The starting design, a 93-residue minibinder, sat against a bacterial SnoaL-like domain-containing protein mainly through its fourth helix, with support from its first two helices and the loop between them.

Target sequence: MRFACPISAGRFLESYGAPGLDSPRKNVVRRYIDGFNRLDEAQVKSCLSESMRWTLFGHFQITGKSKQHKQINGLPDCEGPPRITIRHLVEEGETIMAELFCELDRKDGSVMRLAMAEVYIFEDDLIAERRAFATPLVENAFR

Starting binder sequence: GEDPDDVAEELAKSILKKHYDELKAKAGSSGLYDYMEELVSADEVLDEFKEKTGISAEDEDDEDDLDDEITDMIASALLSLFVLSMLADEEKR

In silico complex, binder last:
Amino acid sequence: MRFACPISAGRFLESYGAPGLDSPRKNVVRRYIDGFNRLDEAQVKSCLSESMRWTLFGHFQITGKSKQHKQINGLPDCEGPPRITIRHLVEEGETIMAELFCELDRKDGSVMRLAMAEVYIFEDDLIAERRAFATPLVENAFR
Amino acid sequence: GEDPDDVAEELAKSILKKHYDELKAKAGSSGLYDYMEELVSADEVLDEFKEKTGISAEDEDDEDDLDDEITDMIASALLSLFVLSMLADEEKR
Repeated sequence: MRFACPISAGRFLESYGAPGLDSPRKNVVRRYIDGFNRLDEAQVKSCLSESMRWTLFGHFQITGKSKQHKQINGLPDCEGPPRITIRHLVEEGETIMAELFCELDRKDGSVMRLAMAEVYIFEDDLIAERRAFATPLVENAFR
Repeated sequence: GEDPDDVAEELAKSILKKHYDELKAKAGSSGLYDYMEELVSADEVLDEFKEKTGISAEDEDDEDDLDDEITDMIASALLSLFVLSMLADEEKR
């Protein structure tokens, strides 16, 4: 005998198997990325330790929470906020690795598309390090 | 005066154009951002910012705090423009 699940069972099934369920640190990363998508400096900074170190490999490293917010006001020569999509989050201890995709609308009408990987090292529930890799995409490389 | 964010971006673009090859040679080094702060904190850069925005301080201690704030604004814009330029070069390859 088989029965269709009632509405209550549907809620249970909706949460079943969802990536990132119940992890506080994954939720901090989601809130961090959402802050960039909203150009919300206070939200972004709420996720960071005071001595947070941000490395974009091959490009720069900056240290200090106060120096980070200046990249959050929207990128020069861009229209509006970035559109950052979280593809996957993987957690090991105090480390979260994120697969990200980003689109940037430029003022010249073009769109820069980036495949990104970022490693977040936590101290308690705050991001203490952000280790970033970014590669521009010239065409749709995802299948 | 002009919008401080727009003036910071304008000044950062001018500095980037003048120093791009030098900054590119420093990419990935621990001294890159310190060097950017050095470039943007030059007296003529800070003075142009103040002139275009109309922002000023009343005494020397407030002036030093203002100069630090202006430096941070322009350096942040410079870093962002530099990274976008580097990524745009990578996109074209």

Along helix 4, binder L79 and V83 covered a hydrophobic strand surface around target F60, S80 and L81 met target P76, and L87 lay against target M112 and L114. From helix 2, L32 also reached target F60, while E37 joined helix 4's D72 in pairing with target K67. The binder's G28 made a backbone hydrogen bond to target H59. All structures and outcomes described here came from computation, and none was measured in an experiment. Each step altered the working design, meaning the best one so far, and was compared with it.

Step 1 combined L32D, L79V and L84F, and was predicted to diminish binding sharply. No reliable pose emerged. Binder L32 and L79 had both contacted target F60, and L84 had met target L75. Placing a charge and a shorter side chain beside F60 plausibly undermined that hydrophobic patch, although no single substitution could be blamed.

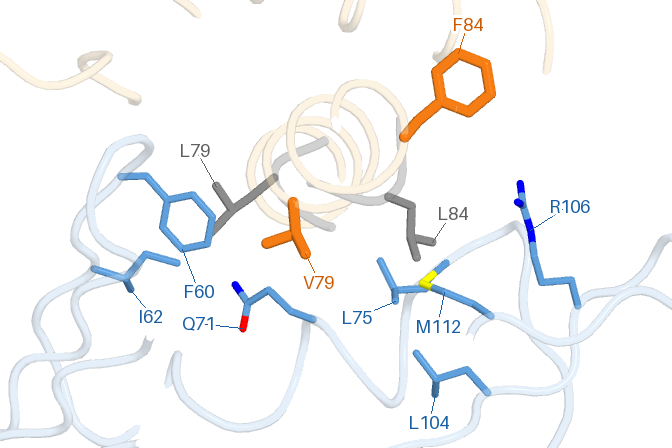
L79V and L84F near target F60, I62, L75 and M112, with old side chains in gray, new ones in orange and target residues in blue. Here and below, any dashes link polar atoms that lie close in one sampled model; some don't hold up in repeat predictions, and the text doesn't count them.

Step 2 introduced D5Y, M73F and S76G, which together were predicted to be beneficial. Binder D5 and M73 had made no lasting contacts. Now Y5 lay against target Q71, N73 and G74, while F73 contacted target Q71 and hydrogen-bonded to it through the backbone. G76 gave up the serine's hydrogen bonds to target K70 and Q71, but binder A77 gained contact with Q71. The broad aromatic faces probably covered this polar loop well enough to offset that loss. All three substitutions were carried forward.

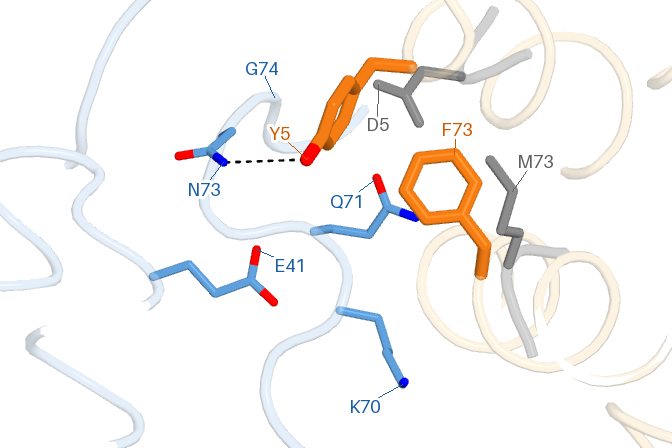
D5Y and M73F beside target K70, Q71, N73 and G74.

The calculation strongly disfavored step 3, A8F with L32E. The binder could not be placed with confidence. Its A8 had only grazed target Q71, where a phenyl ring may have lacked room, and the glutamate again put a charge where leucine had covered target F60.

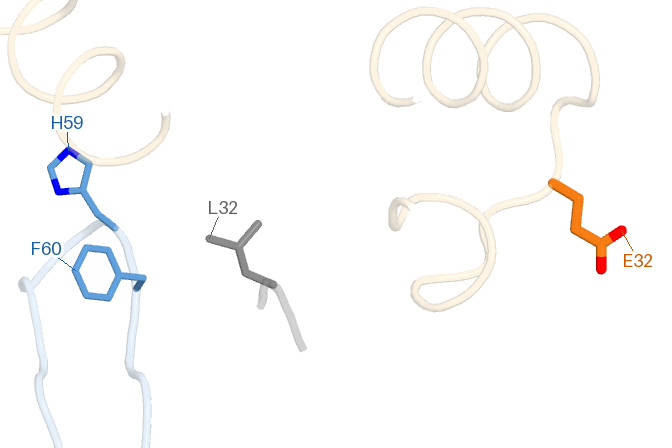
L32E near target H59 and F60, with the variant laid onto the earlier design's pose.

With M86I, L87V and E90Y in step 4, the modelled interface deteriorated markedly. Binder I86 added target F60 to its contact with H59, but V87 lost target L114, and Y90 kept neither the glutamate's hydrogen bond to target H59 nor its contact with P136. The pose shifted, breaking the binder's G28 backbone bond and E37 salt bridge. Two β-branched residues, which suit helices poorly, may have contributed.

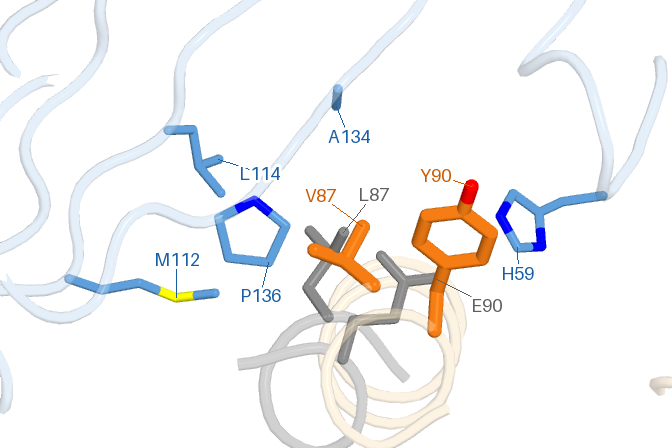
L87V and E90Y near target H59, M112, L114 and P136.

Step 5, comprising E9L, F73S and L81F, was predicted to be deleterious. Binder E9 had touched target P76, hydrogen-bonded to the backbone of D77 and paired with K107, whereas leucine merely brushed target G74. S73 lost the hold on target Q71, while F81 still met target P76. The losses at binder positions 9 and 73 offered the likeliest explanation.

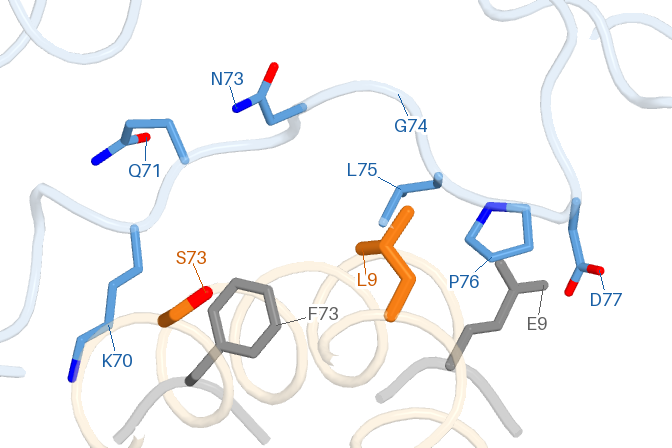
E9L and F73S beside target Q71, G74, P76 and D77.

In step 6, E37L, D72I and M86F were heavily disfavored, and the calculation yielded no dependable pose. The first two removed both acidic partners of target K67, possibly leaving its charge uncompensated. The third put a rigid ring where flexible methionine had met target H59.

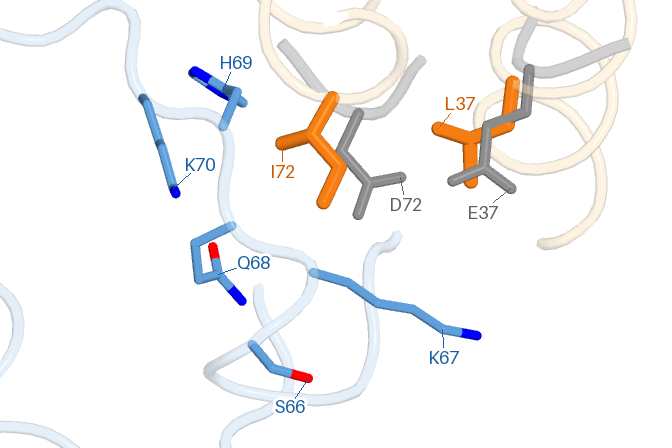
D72I and E37L near target S66, K67 and K70.

Step 7 paired A88D with E90Q and was predicted to boost binding. Binder A88 had scarcely reached target M112, whereas aspartate formed a salt bridge with target R106. Q90 stayed against target P136 without the earlier hydrogen bond to H59. The new charge pair probably mattered, even though binder K13 lost its salt bridge with target D77. Both substitutions entered the working design.

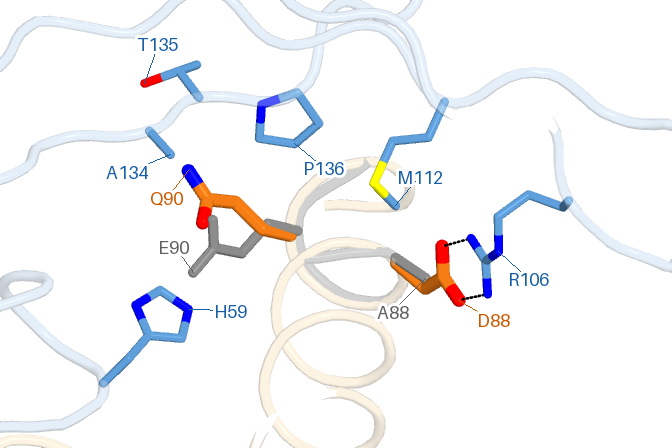
E90Q and A88D near target H59, R106, M112 and P136.

L81H, F82A and E91D followed in step 8 and were predicted to weaken binding greatly. Binder H81 still met target P76, but A82 lost a marginal contact with target H59, and D91, apparently too short, no longer reached target P136 or V138. Although binder K13 regained its salt bridge, Y5 and E9 both lost part of their grip on the target's N73–D77 stretch.

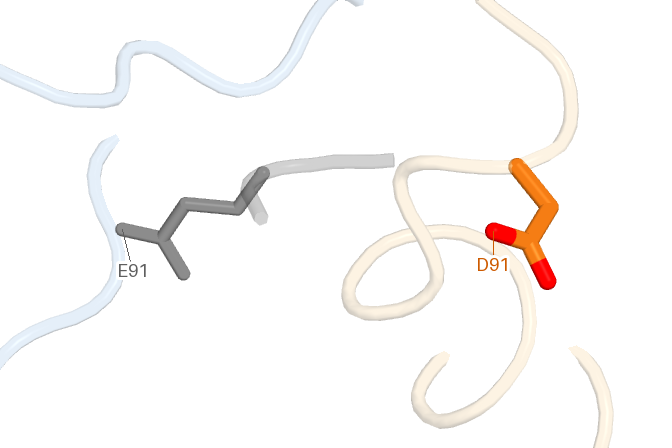
E91D, with the old binder laid onto the new pose and no target residue close enough to be drawn.

The modelled interface improved with D72L and E91L in step 9. Binder L91 contacted target L137 as well as P136 and V138, a nonpolar stretch that probably suited leucine better than glutamate. L72 surrendered the salt bridge with target K67 but stayed against target K70, which gained binder E69 as a charge partner. Unlike in step 6, binder E37 remained to pair with K67. Both leucines were retained.

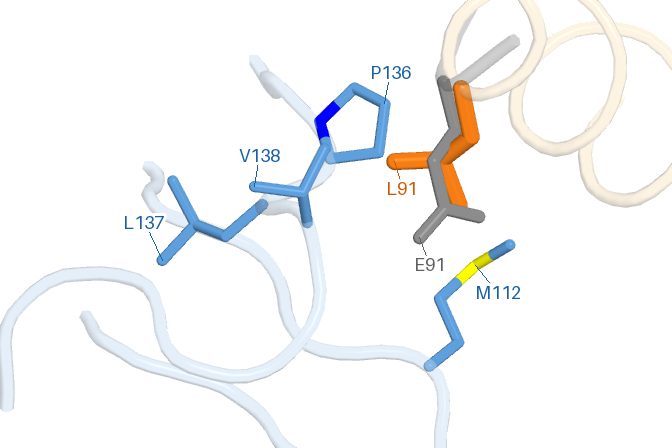
E91L beside target M112, P136, L137 and V138.

Step 10 tested Y5N and F73W, which were predicted to be strongly deleterious. Binder N5 only skimmed target N73, and W73, despite its larger ring, formed no persistent contact. Binder A77 also lost target Q71. New salt bridges from binder K13 and D34 evidently did not make up for uncovering this loop.

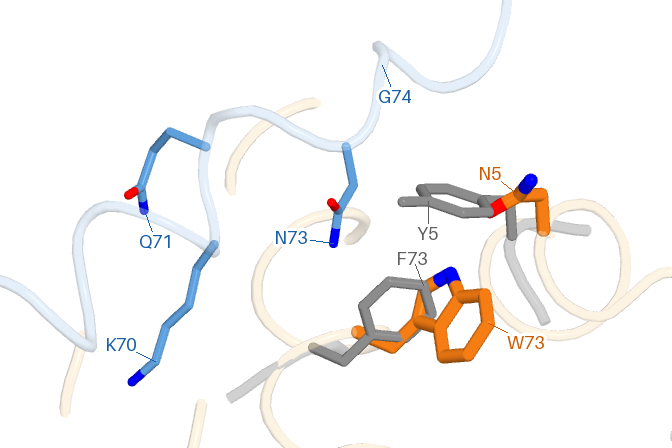
Y5N and F73W near target K70, Q71, N73 and G74.

A27V, L79I and D88S made up step 11, and predicted binding fell steeply. Binder V27 made fuller contact with target H59 while V83 lost it, and I79 still covered target F60 and I62. The clearest chemical loss was the salt bridge with target R106, which neutral S88 could not form. This agreed with step 7 without isolating position 88.

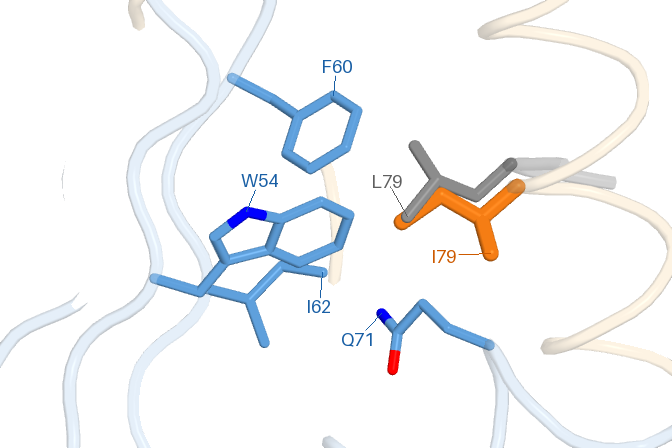
L79I near target W54, F60, I62 and Q71.

The calculation disfavored E60F and A77T in step 12. Binder position 60 stayed out of the interface with either side chain. T77 touched target P76 instead of Q71, while binder Y5 lost target Q71 and G74, and F73 lost its backbone hydrogen bond. The branched threonine may have disturbed the close fit around Q71.

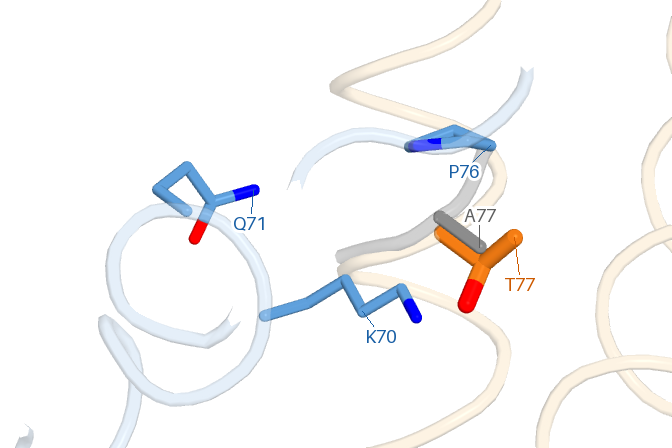
A77T beside target K70, Q71 and P76.

Step 13 brought S80T, L84F and L87M, with an approximately neutral predicted effect. Binder T80 kept target P76, F84 extended the leucine's contacts to target C78 and L104, and M87 added target A134, while binder Y33 lost target K67. This region appeared to accept other hydrophobic shapes without rewarding the extra contact, and the working design was unchanged.

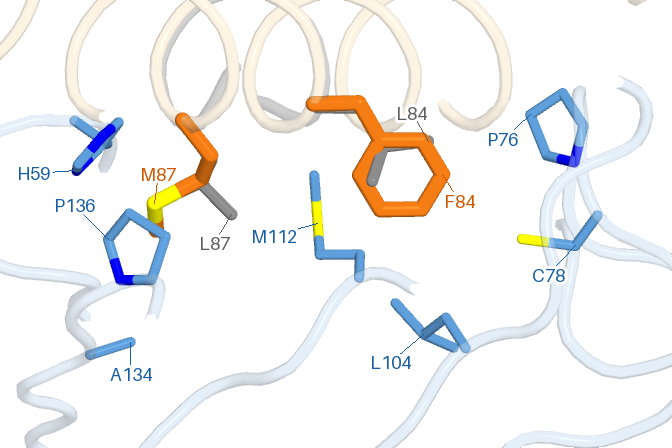
L84F and L87M near target C78, L104, M112 and A134.

In step 14, E37V and F73Y were predicted to diminish binding. Binder Y73 preserved the phenylalanine's interactions with target Q71, whereas V37 abolished the salt bridge with target K67, and binder L79 lost target I62. The contacts therefore pointed more to position 37 than to the added hydroxyl.

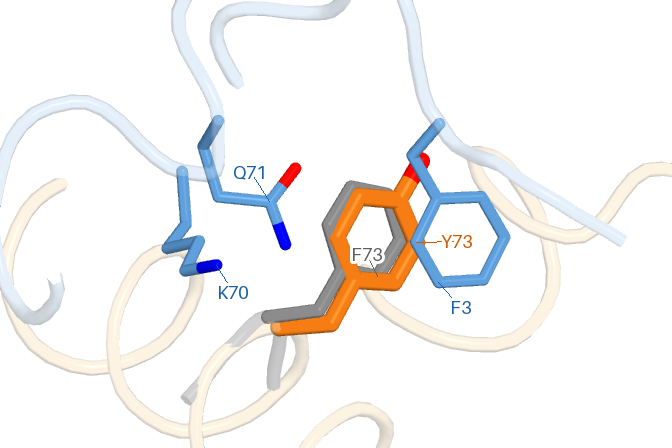
F73Y near target F3, K70 and Q71.

Step 15 made the conservative substitutions L32M and E37D, and was strongly disfavored. No credible pose remained to explain the result. Methionine kept the hydrophobic character needed beside target F60, and aspartate kept the charge opposite target K67, so exact shape or reach may have mattered at one or both positions.

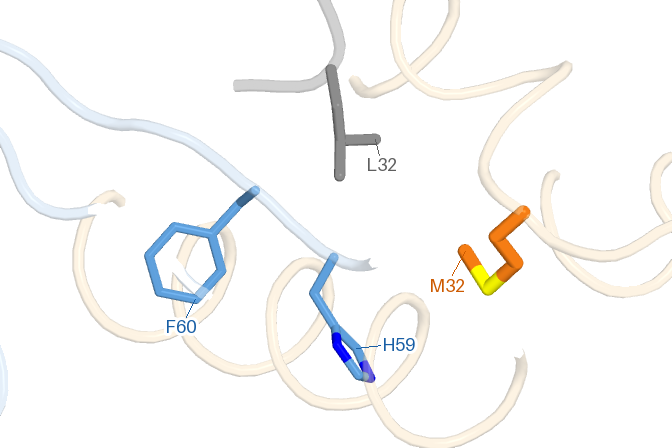
L32M near target H59 and F60, with the variant laid onto the earlier design's pose.

Under Y5D and L84F in step 16, the modelled interface deteriorated substantially. Binder D5 traded the tyrosine's loop contacts for a salt bridge with target K70. That lysine lost binder E69 and L72, and F73's backbone hydrogen bond disappeared. Binder F84 kept target R106 and M112 and added C78. Because L84F had been tolerated in step 13, removing the tyrosine was the more probable cause.

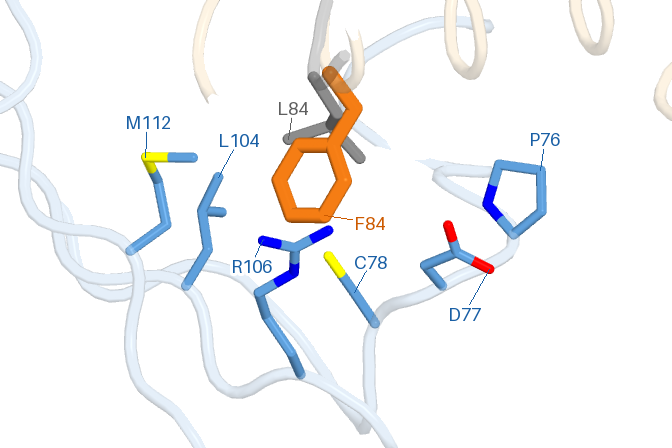
L84F near target C78, L104, R106 and M112.

Step 17 combined L79Y with S80W and left predicted binding essentially unchanged. Binder Y79 retained target F60 and I62, reached W54 and hydrogen-bonded to the backbone of H69. W80 added target L75 to its contact with P76, while binder L84 lost target M112. The larger rings were accommodated, but the contacts did not explain why they brought no gain, and neither was kept.

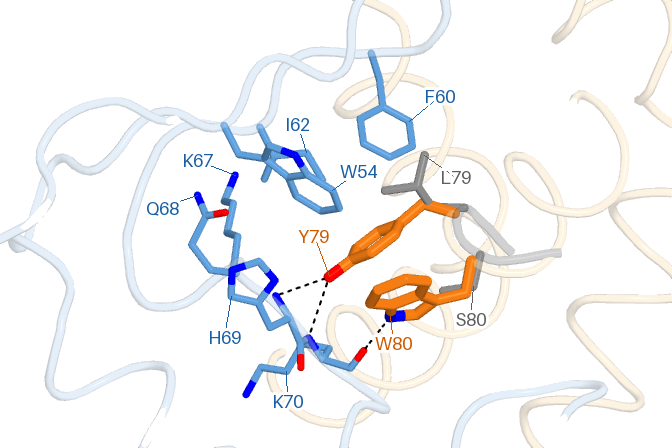
L79Y and S80W near target W54, F60, I62 and H69.

The best design overall was thus the one from step 9, carrying D5Y, D72L, M73F, S76G, A88D, E90Q and E91L. Its interface was modelled with confidence, and it was predicted to bind far better than the starting design.

Final binder sequence: GEDPYDVAEELAKSILKKHYDELKAKAGSSGLYDYMEELVSADEVLDEFKEKTGISAEDEDDEDDLDDEITLFIAGALLSLFVLSMLDDQLKR

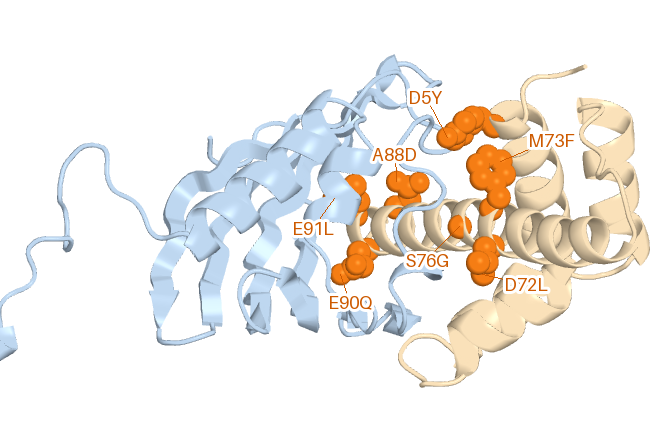
The final complex, with the target in pale blue, the binder in pale orange and side chains that differ from the start as orange spheres.

Although substitutions were always tested in groups, the predictions favored a consistent arrangement. The target's hydrophobic surface at L56, F60 and I62 was covered by binder L32, Y33, L79 and V83, beside the backbone bond from G28 to target H59. Hydrophobic residues at binder positions 84 and 87 suited the area around target M112, and leucine at 91 suited target P136–V138. The target's Q71–G74 loop favored tyrosine at binder position 5 and phenylalanine at 73, with small residues at 76 and 77. Around these patches, the calculation favored acidic binder residues opposite the target's basic ones: E9 with K107, E37 with K67, E69 with K70 and D88 with R106.

The disfavored designs suggested avoiding any replacement of binder L32 or E37, even a conservative one, along with small polar residues at 5 or 73, tryptophan at 73, a shortened side chain at 91 and loss of the charge at 88. Extra bulk at binder positions 79, 80 and 84 could be tolerated, but it brought no predicted advantage.